The target is a SEC-C domain-containing protein from an Anaerolineae bacterium, or possibly one domain of it. The site combines a long loop, the helices flanking it and a neighbouring patch of strands.

Target sequence: MMKISPNAPCPCGRGLKYKKCCGALHRGQPAVTPEDLMRSRYSAYALKNVAYIMKTTHPLSPHYQANPAAWEAQLKIFCDTTRFEKLNVLSTQKGSTPDEGYVTYRATMFQGTRDISSTERSLFRRLQGRWLYVEGK

The starting design, a 93-residue minibinder: SNTPKINQAAVRVAVLEMDPSFKNASPELRRLYKKFKKKIKKDPEAKELMEALRKARSYEEFNKVLEKYRDVLEKYRDELKEIAKVIEKEFHQ

The binder's first helix lies along the target loop from H58 to N67 and reaches the strand residues R125 and L127. All the structures and binding verdicts here come from computation, and none from experiment. Edits always refer to binder residues.

## Step 1: Position 4

Does the P4A variant retain less affinity for the target than the running best? No, it is predicted to retain about the same. Near the start of helix 1, proline rests against target A66 and N67, while alanine reaches only A66. The ring's contact with N67 seems to be worth little, and the starting design stays.

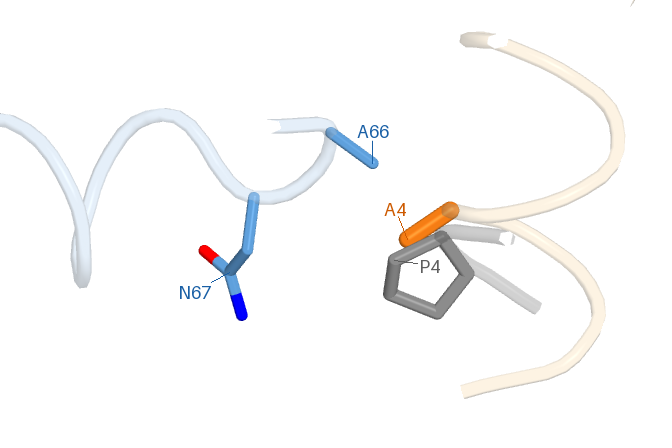
P4A beside target A66 and N67, with the old side chain gray, the new one orange and target residues blue. The close-ups each come from a single predicted structure, whose polar contacts are dashed; the text goes by what most predictions agree on, which may be fewer bonds.

## Step 2: Positions 12 and 19

Is R12Y with D19N an upgrade? No, it is predicted to be a large downgrade, and is dropped. R12 hydrogen-bonds to the backbone of target P59 and S61, while D19 hydrogen-bonds to target H58 and forms a salt bridge with R125. The variant cannot be placed reliably. Tyrosine lacks arginine's array of hydrogen-bond donors and asparagine lacks aspartate's charge, so either loss could be responsible.

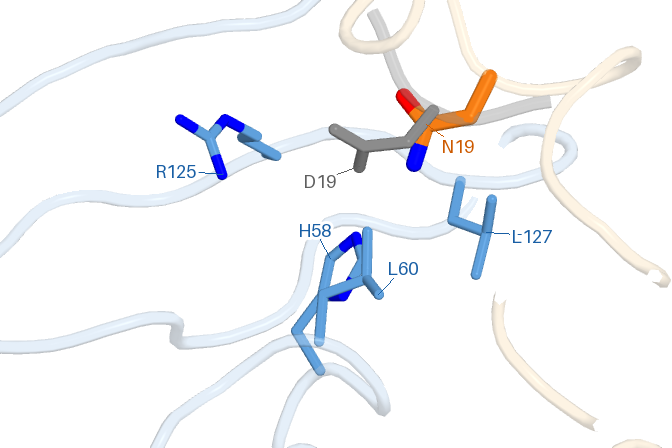
D19N, overlaid on the earlier pose, with target H58, L60, R125 and L127.

## Step 3: Position 18

What happens to binding if we go with M18S? It improves in the prediction, and this variant becomes the running best. Methionine, at the end of helix 1, lies against target L127 and Q128, which serine only grazes. Reduced contact does not itself explain a gain, though a small polar residue may fit this edge more easily.

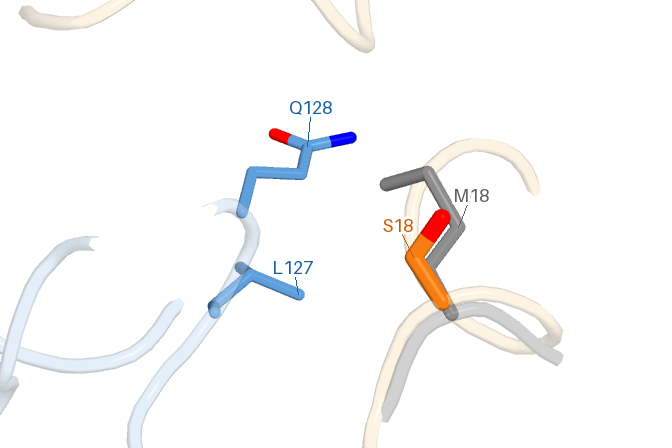
M18S with target L127 and Q128.

## Step 4: Positions 16 and 59

Does the variant with L16V and Y59L retain less affinity than the running best? Yes, it is predicted to retain less, and is set aside. L16 only brushes target L60. Y59, in helix 5, nestles among target M54, Y64, P68 and W71 and hydrogen-bonds to the Q65 backbone. The variant's placement is uncertain. Leucine may suit that patch poorly, or valine, a weaker helix former, may unsettle helix 1.

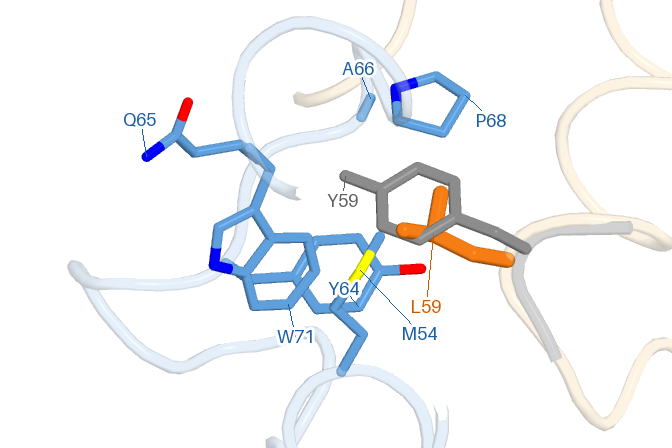
Y59L with target M54, Y64, Q65, A66, P68 and W71.

## Step 5: Positions 5 and 18

Is K5P with S18E an upgrade? No, the prediction is a steep downgrade, so neither edit is kept. K5 skims target A66 and S18 skims L127 and Q128, but the variant yields no trustworthy pose to compare. Proline could distort helix 1, or glutamate could be too long or too charged for position 18.

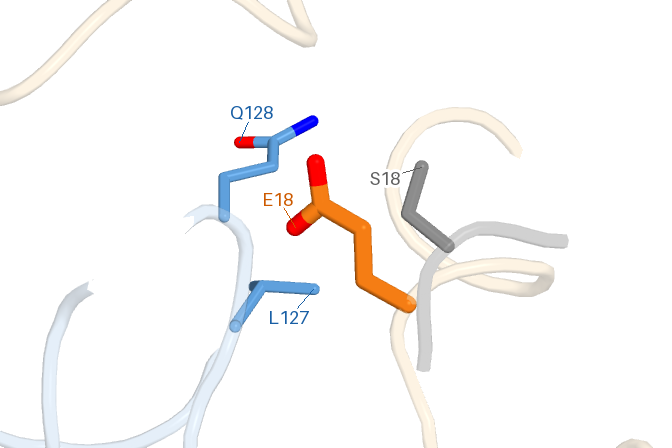
S18E, overlaid on the earlier pose, with target L127 and Q128.

## Step 6: Position 21

What happens to binding if we go with S21P? Predicted binding gets much weaker, and serine stays. S21, early in helix 2, makes only glancing contact with target R125, and the variant has no dependable placement. A second proline directly after P20 may strain the backbone that presents D19 and P20 to the target.

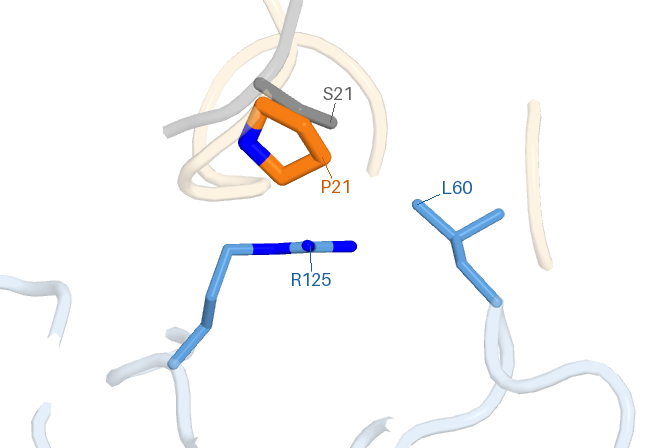
S21P, overlaid on the earlier pose, with target L60 and R125.

## Step 7: Positions 57 and 59

Does the variant with R57P and Y59F retain less affinity than the running best? No, its computed affinity is about the same, and it is not adopted. Proline removes a positive loop residue from beside the positive target R130. Phenylalanine keeps tyrosine's nonpolar contacts but loses the bond to target Q65. Binder S58 and F62 gain contact with target K55 and P59 respectively, while D19 no longer lies against H58. These changes may cancel, or each may matter little.

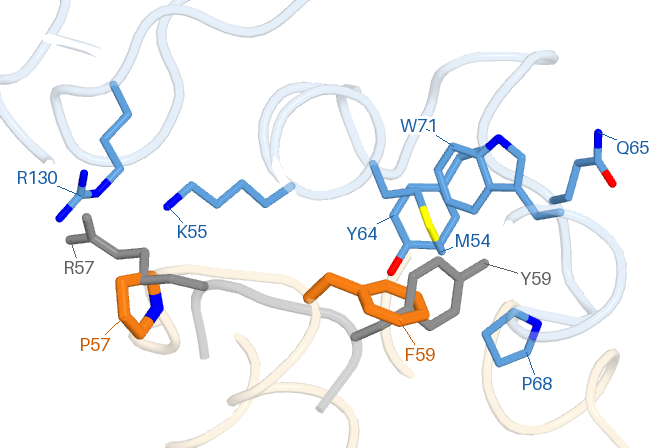
R57P and Y59F with target M54, K55, Y64, P68, W71 and R130.

## Step 8: Position 59

Is Y59P an upgrade? Yes, a large predicted upgrade, and it is carried forward. Of tyrosine's broad footprint, proline keeps only target M54, while binder F62 settles against target P59. The contacts alone do not account for so large a gain. Proline often suits the start of a helix, so it may steady helix 5 and help seat F62.

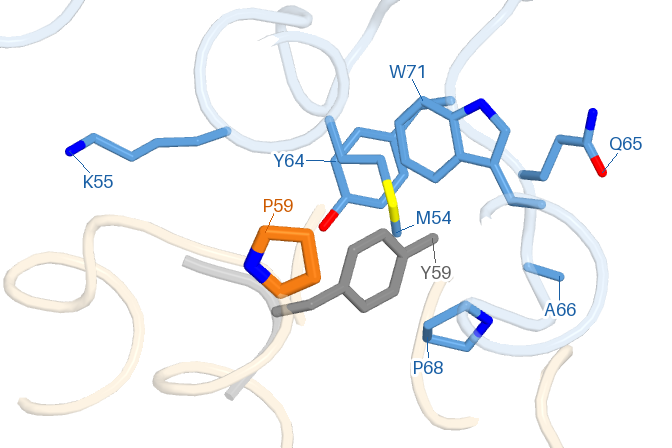
Y59P with target M54, Y64, Q65, P68 and W71.

## Step 9: Position 4

What happens to binding if we go with P4D? It is predicted to improve, giving a new running best. Aspartate gives up proline's contact with target A66 but hydrogen-bonds to N67, which neither proline nor alanine does. That bond plausibly secures this end of helix 1. Binder Q8 also gains a bond to the A66 backbone, V11 meets target Y64, and K23 meets target T97.

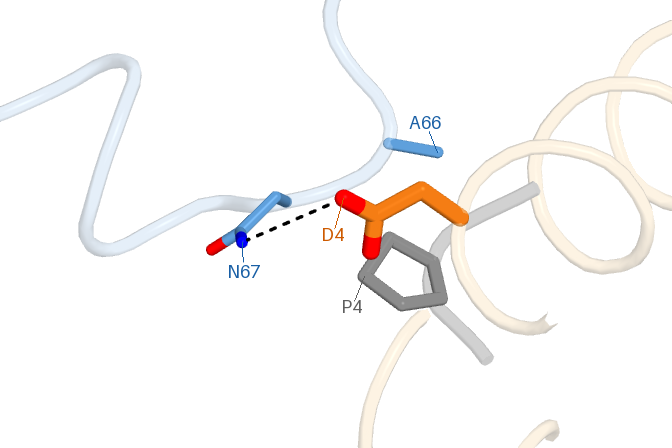
P4D with target A66 and N67.

## Step 10: Positions 15 and 19

Does the variant with V15A and D19S retain less affinity than the running best? Yes, less is predicted, so both edits are discarded. V15 sits against target P59, L60 and L127, whereas alanine reaches only P59. Serine loses D19's bonds to target H58 and R125. Binder I87 gains contact with target L60, but R12 loses its bond to target P59 and P20 parts from R125. Weaker nonpolar packing and the missing salt bridge are both plausible causes.

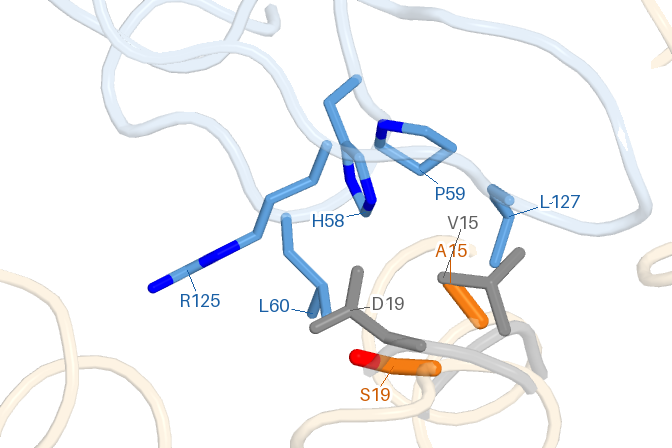
V15A and D19S with target H58, P59, L60, R125 and L127.

## Step 11: Positions 8 and 21

Is Q8L with S21A an upgrade? Yes, a predicted upgrade, and both edits join the running best. Leucine trades glutamine's backbone bonds to target Y64 and A66 for nonpolar contact with the same residues. Alanine sits more snugly than serine against target R125. Binder D4 and F91 gain contact with target A66 and L60 respectively, though binder V11 and P59 leave Y64. Both new residues favor helices, which may help, but their contributions cannot be separated.

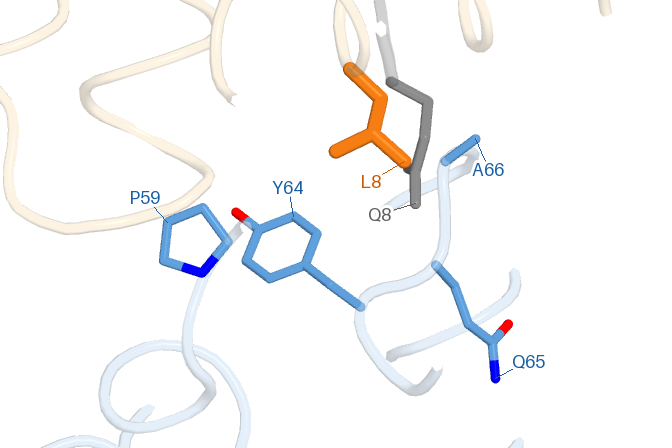
Q8L with target P59, Y64, Q65 and A66.

## Step 12: Position 58

What happens to binding if we go with S58P? Modelled binding gets weaker, and serine remains. In the loop before helix 5, serine grazes target K55, while proline also grazes Y64 and R130. Binder R12 gains a bond to the Y64 backbone, but V15 slips off target P59, and S18 and R57 lose their hold on Q128. Adjacent prolines at 58 and 59 may stiffen the loop unfavorably.

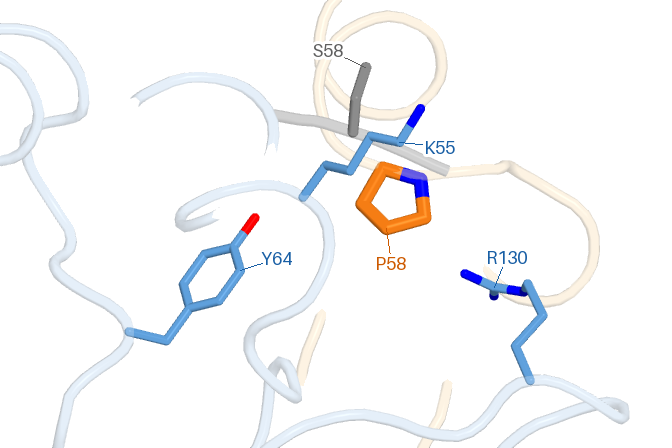
S58P with target K55, Y64 and R130.

## Step 13: Position 57

Does the R57K variant retain less affinity than the running best? No, it is expected to retain about the same, and arginine stays. Lysine still lies against target R130 but loses arginine's hydrogen bond to Q128, which binder S18 now bonds to instead. Arginine itself appears dispensable here.

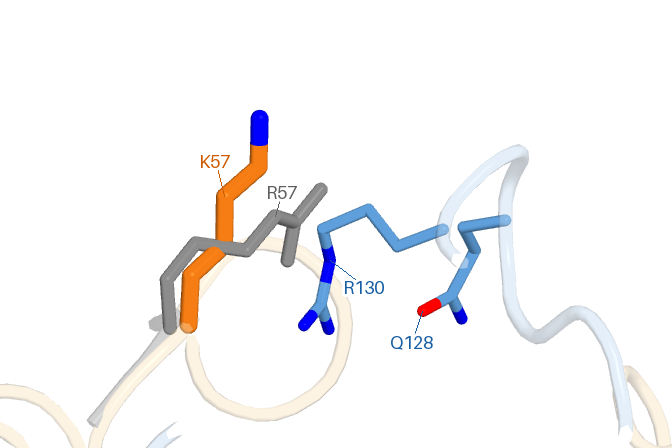
R57K with target Q128 and R130.

## Step 14: Positions 12 and 54

Is R12E with R54Y an upgrade? No, it is a large computed downgrade and is rejected, with no reliable pose. Glutamate cannot donate the hydrogen bonds that R12 offers the backbone of target P59 and S61. R54, in helix 4, bonds to target Q128 through a backbone interaction, which may depend less on side-chain identity. Suspicion therefore leans toward R12E, although this pair does not isolate it.

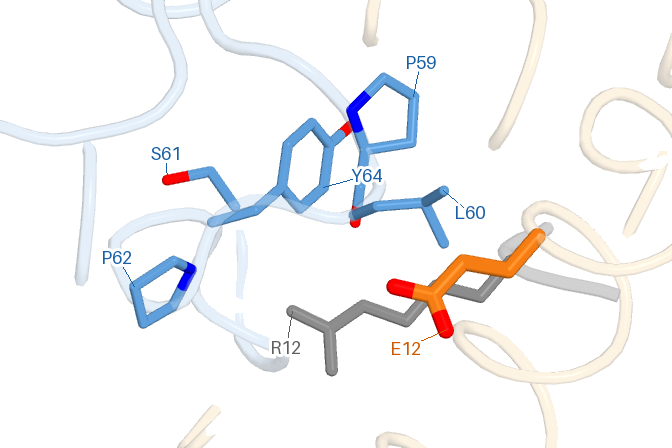
R12E, overlaid on the earlier pose, with target P59, L60, S61, P62 and Y64.

## Step 15: Position 54

What happens to binding if we go with R54I? Nothing really; it is roughly unchanged in the prediction, and the running best stands. Isoleucine only brushes target Q128, and the bonds to it from both positions 54 and 57 disappear, while binder I87 meets target L60. Those bonds seem expendable, which adds to the suspicion of R12E in step 14.

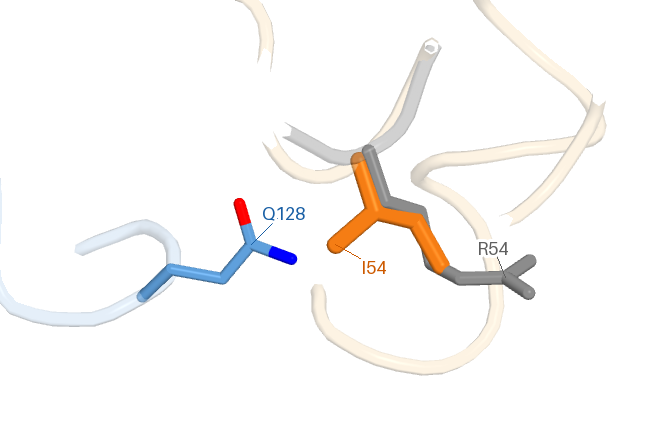
R54I with target Q128.

## Step 16: Position 11

Does the V11F variant retain less affinity than the running best? Yes, far less is predicted, so valine stays. Valine rests on target P59, and phenylalanine extends to Y64 as well. However, binder F62 loses target P59, and S18 and R57 lose their contacts with Q128. The larger ring probably crowds the interface and displaces its neighbours.

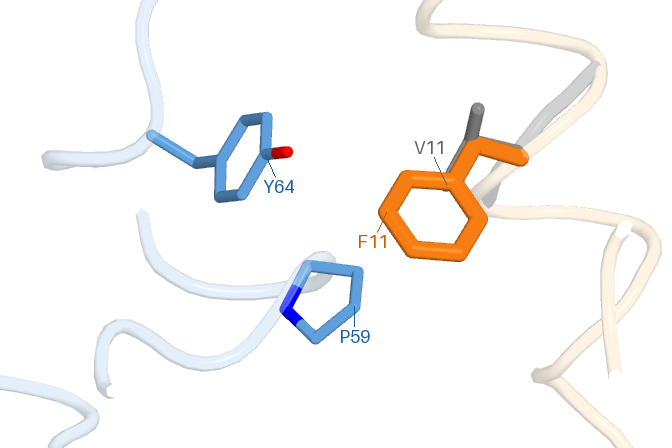
V11F with target P59 and Y64.

## What the target wants

The best design overall is that of step 11, carrying P4D, Q8L, M18S, S21A and Y59P. It is predicted to bind far better than the start, with a confidently modelled interface.

Final sequence: SNTDKINLAAVRVAVLESDPAFKNASPELRRLYKKFKKKIKKDPEAKELMEALRKARSPEEFNKVLEKYRDVLEKYRDELKEIAKVIEKEFHQ

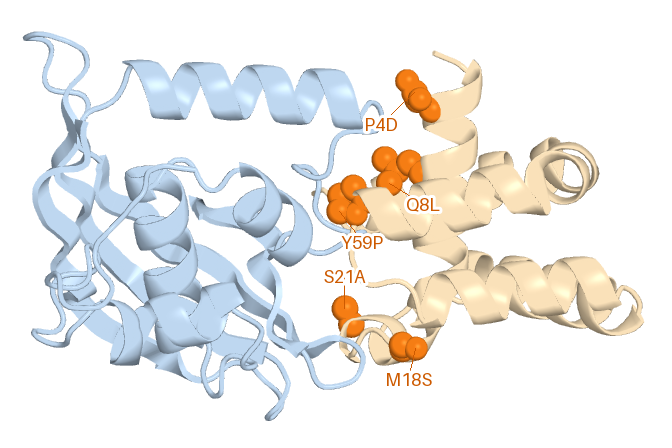
The final complex, with the target pale blue, the binder pale orange and changed side chains as orange spheres.

The predictions favor a helix laid along the target loop, with compact nonpolar residues at binder positions 11 and 15 against target P59 and L60, reinforced by F62 and F91. They favor keeping binder R12 for the loop backbone and D19 for target H58 and R125, although both are only ever changed alongside another edit. Position 4 does best with aspartate bonding to target N67, position 18 with a small serine, and position 59 with proline. Leucine at 8 and alanine at 21 are favored as a pair, while 54 and 57 tolerate the conservative or nonpolar swaps tried singly there.

The predictions argue against a bulky ring at 11 and against proline at 21 or 58, each next to an existing proline. Here, a side chain that fits appears to count for more than one that touches more of the target.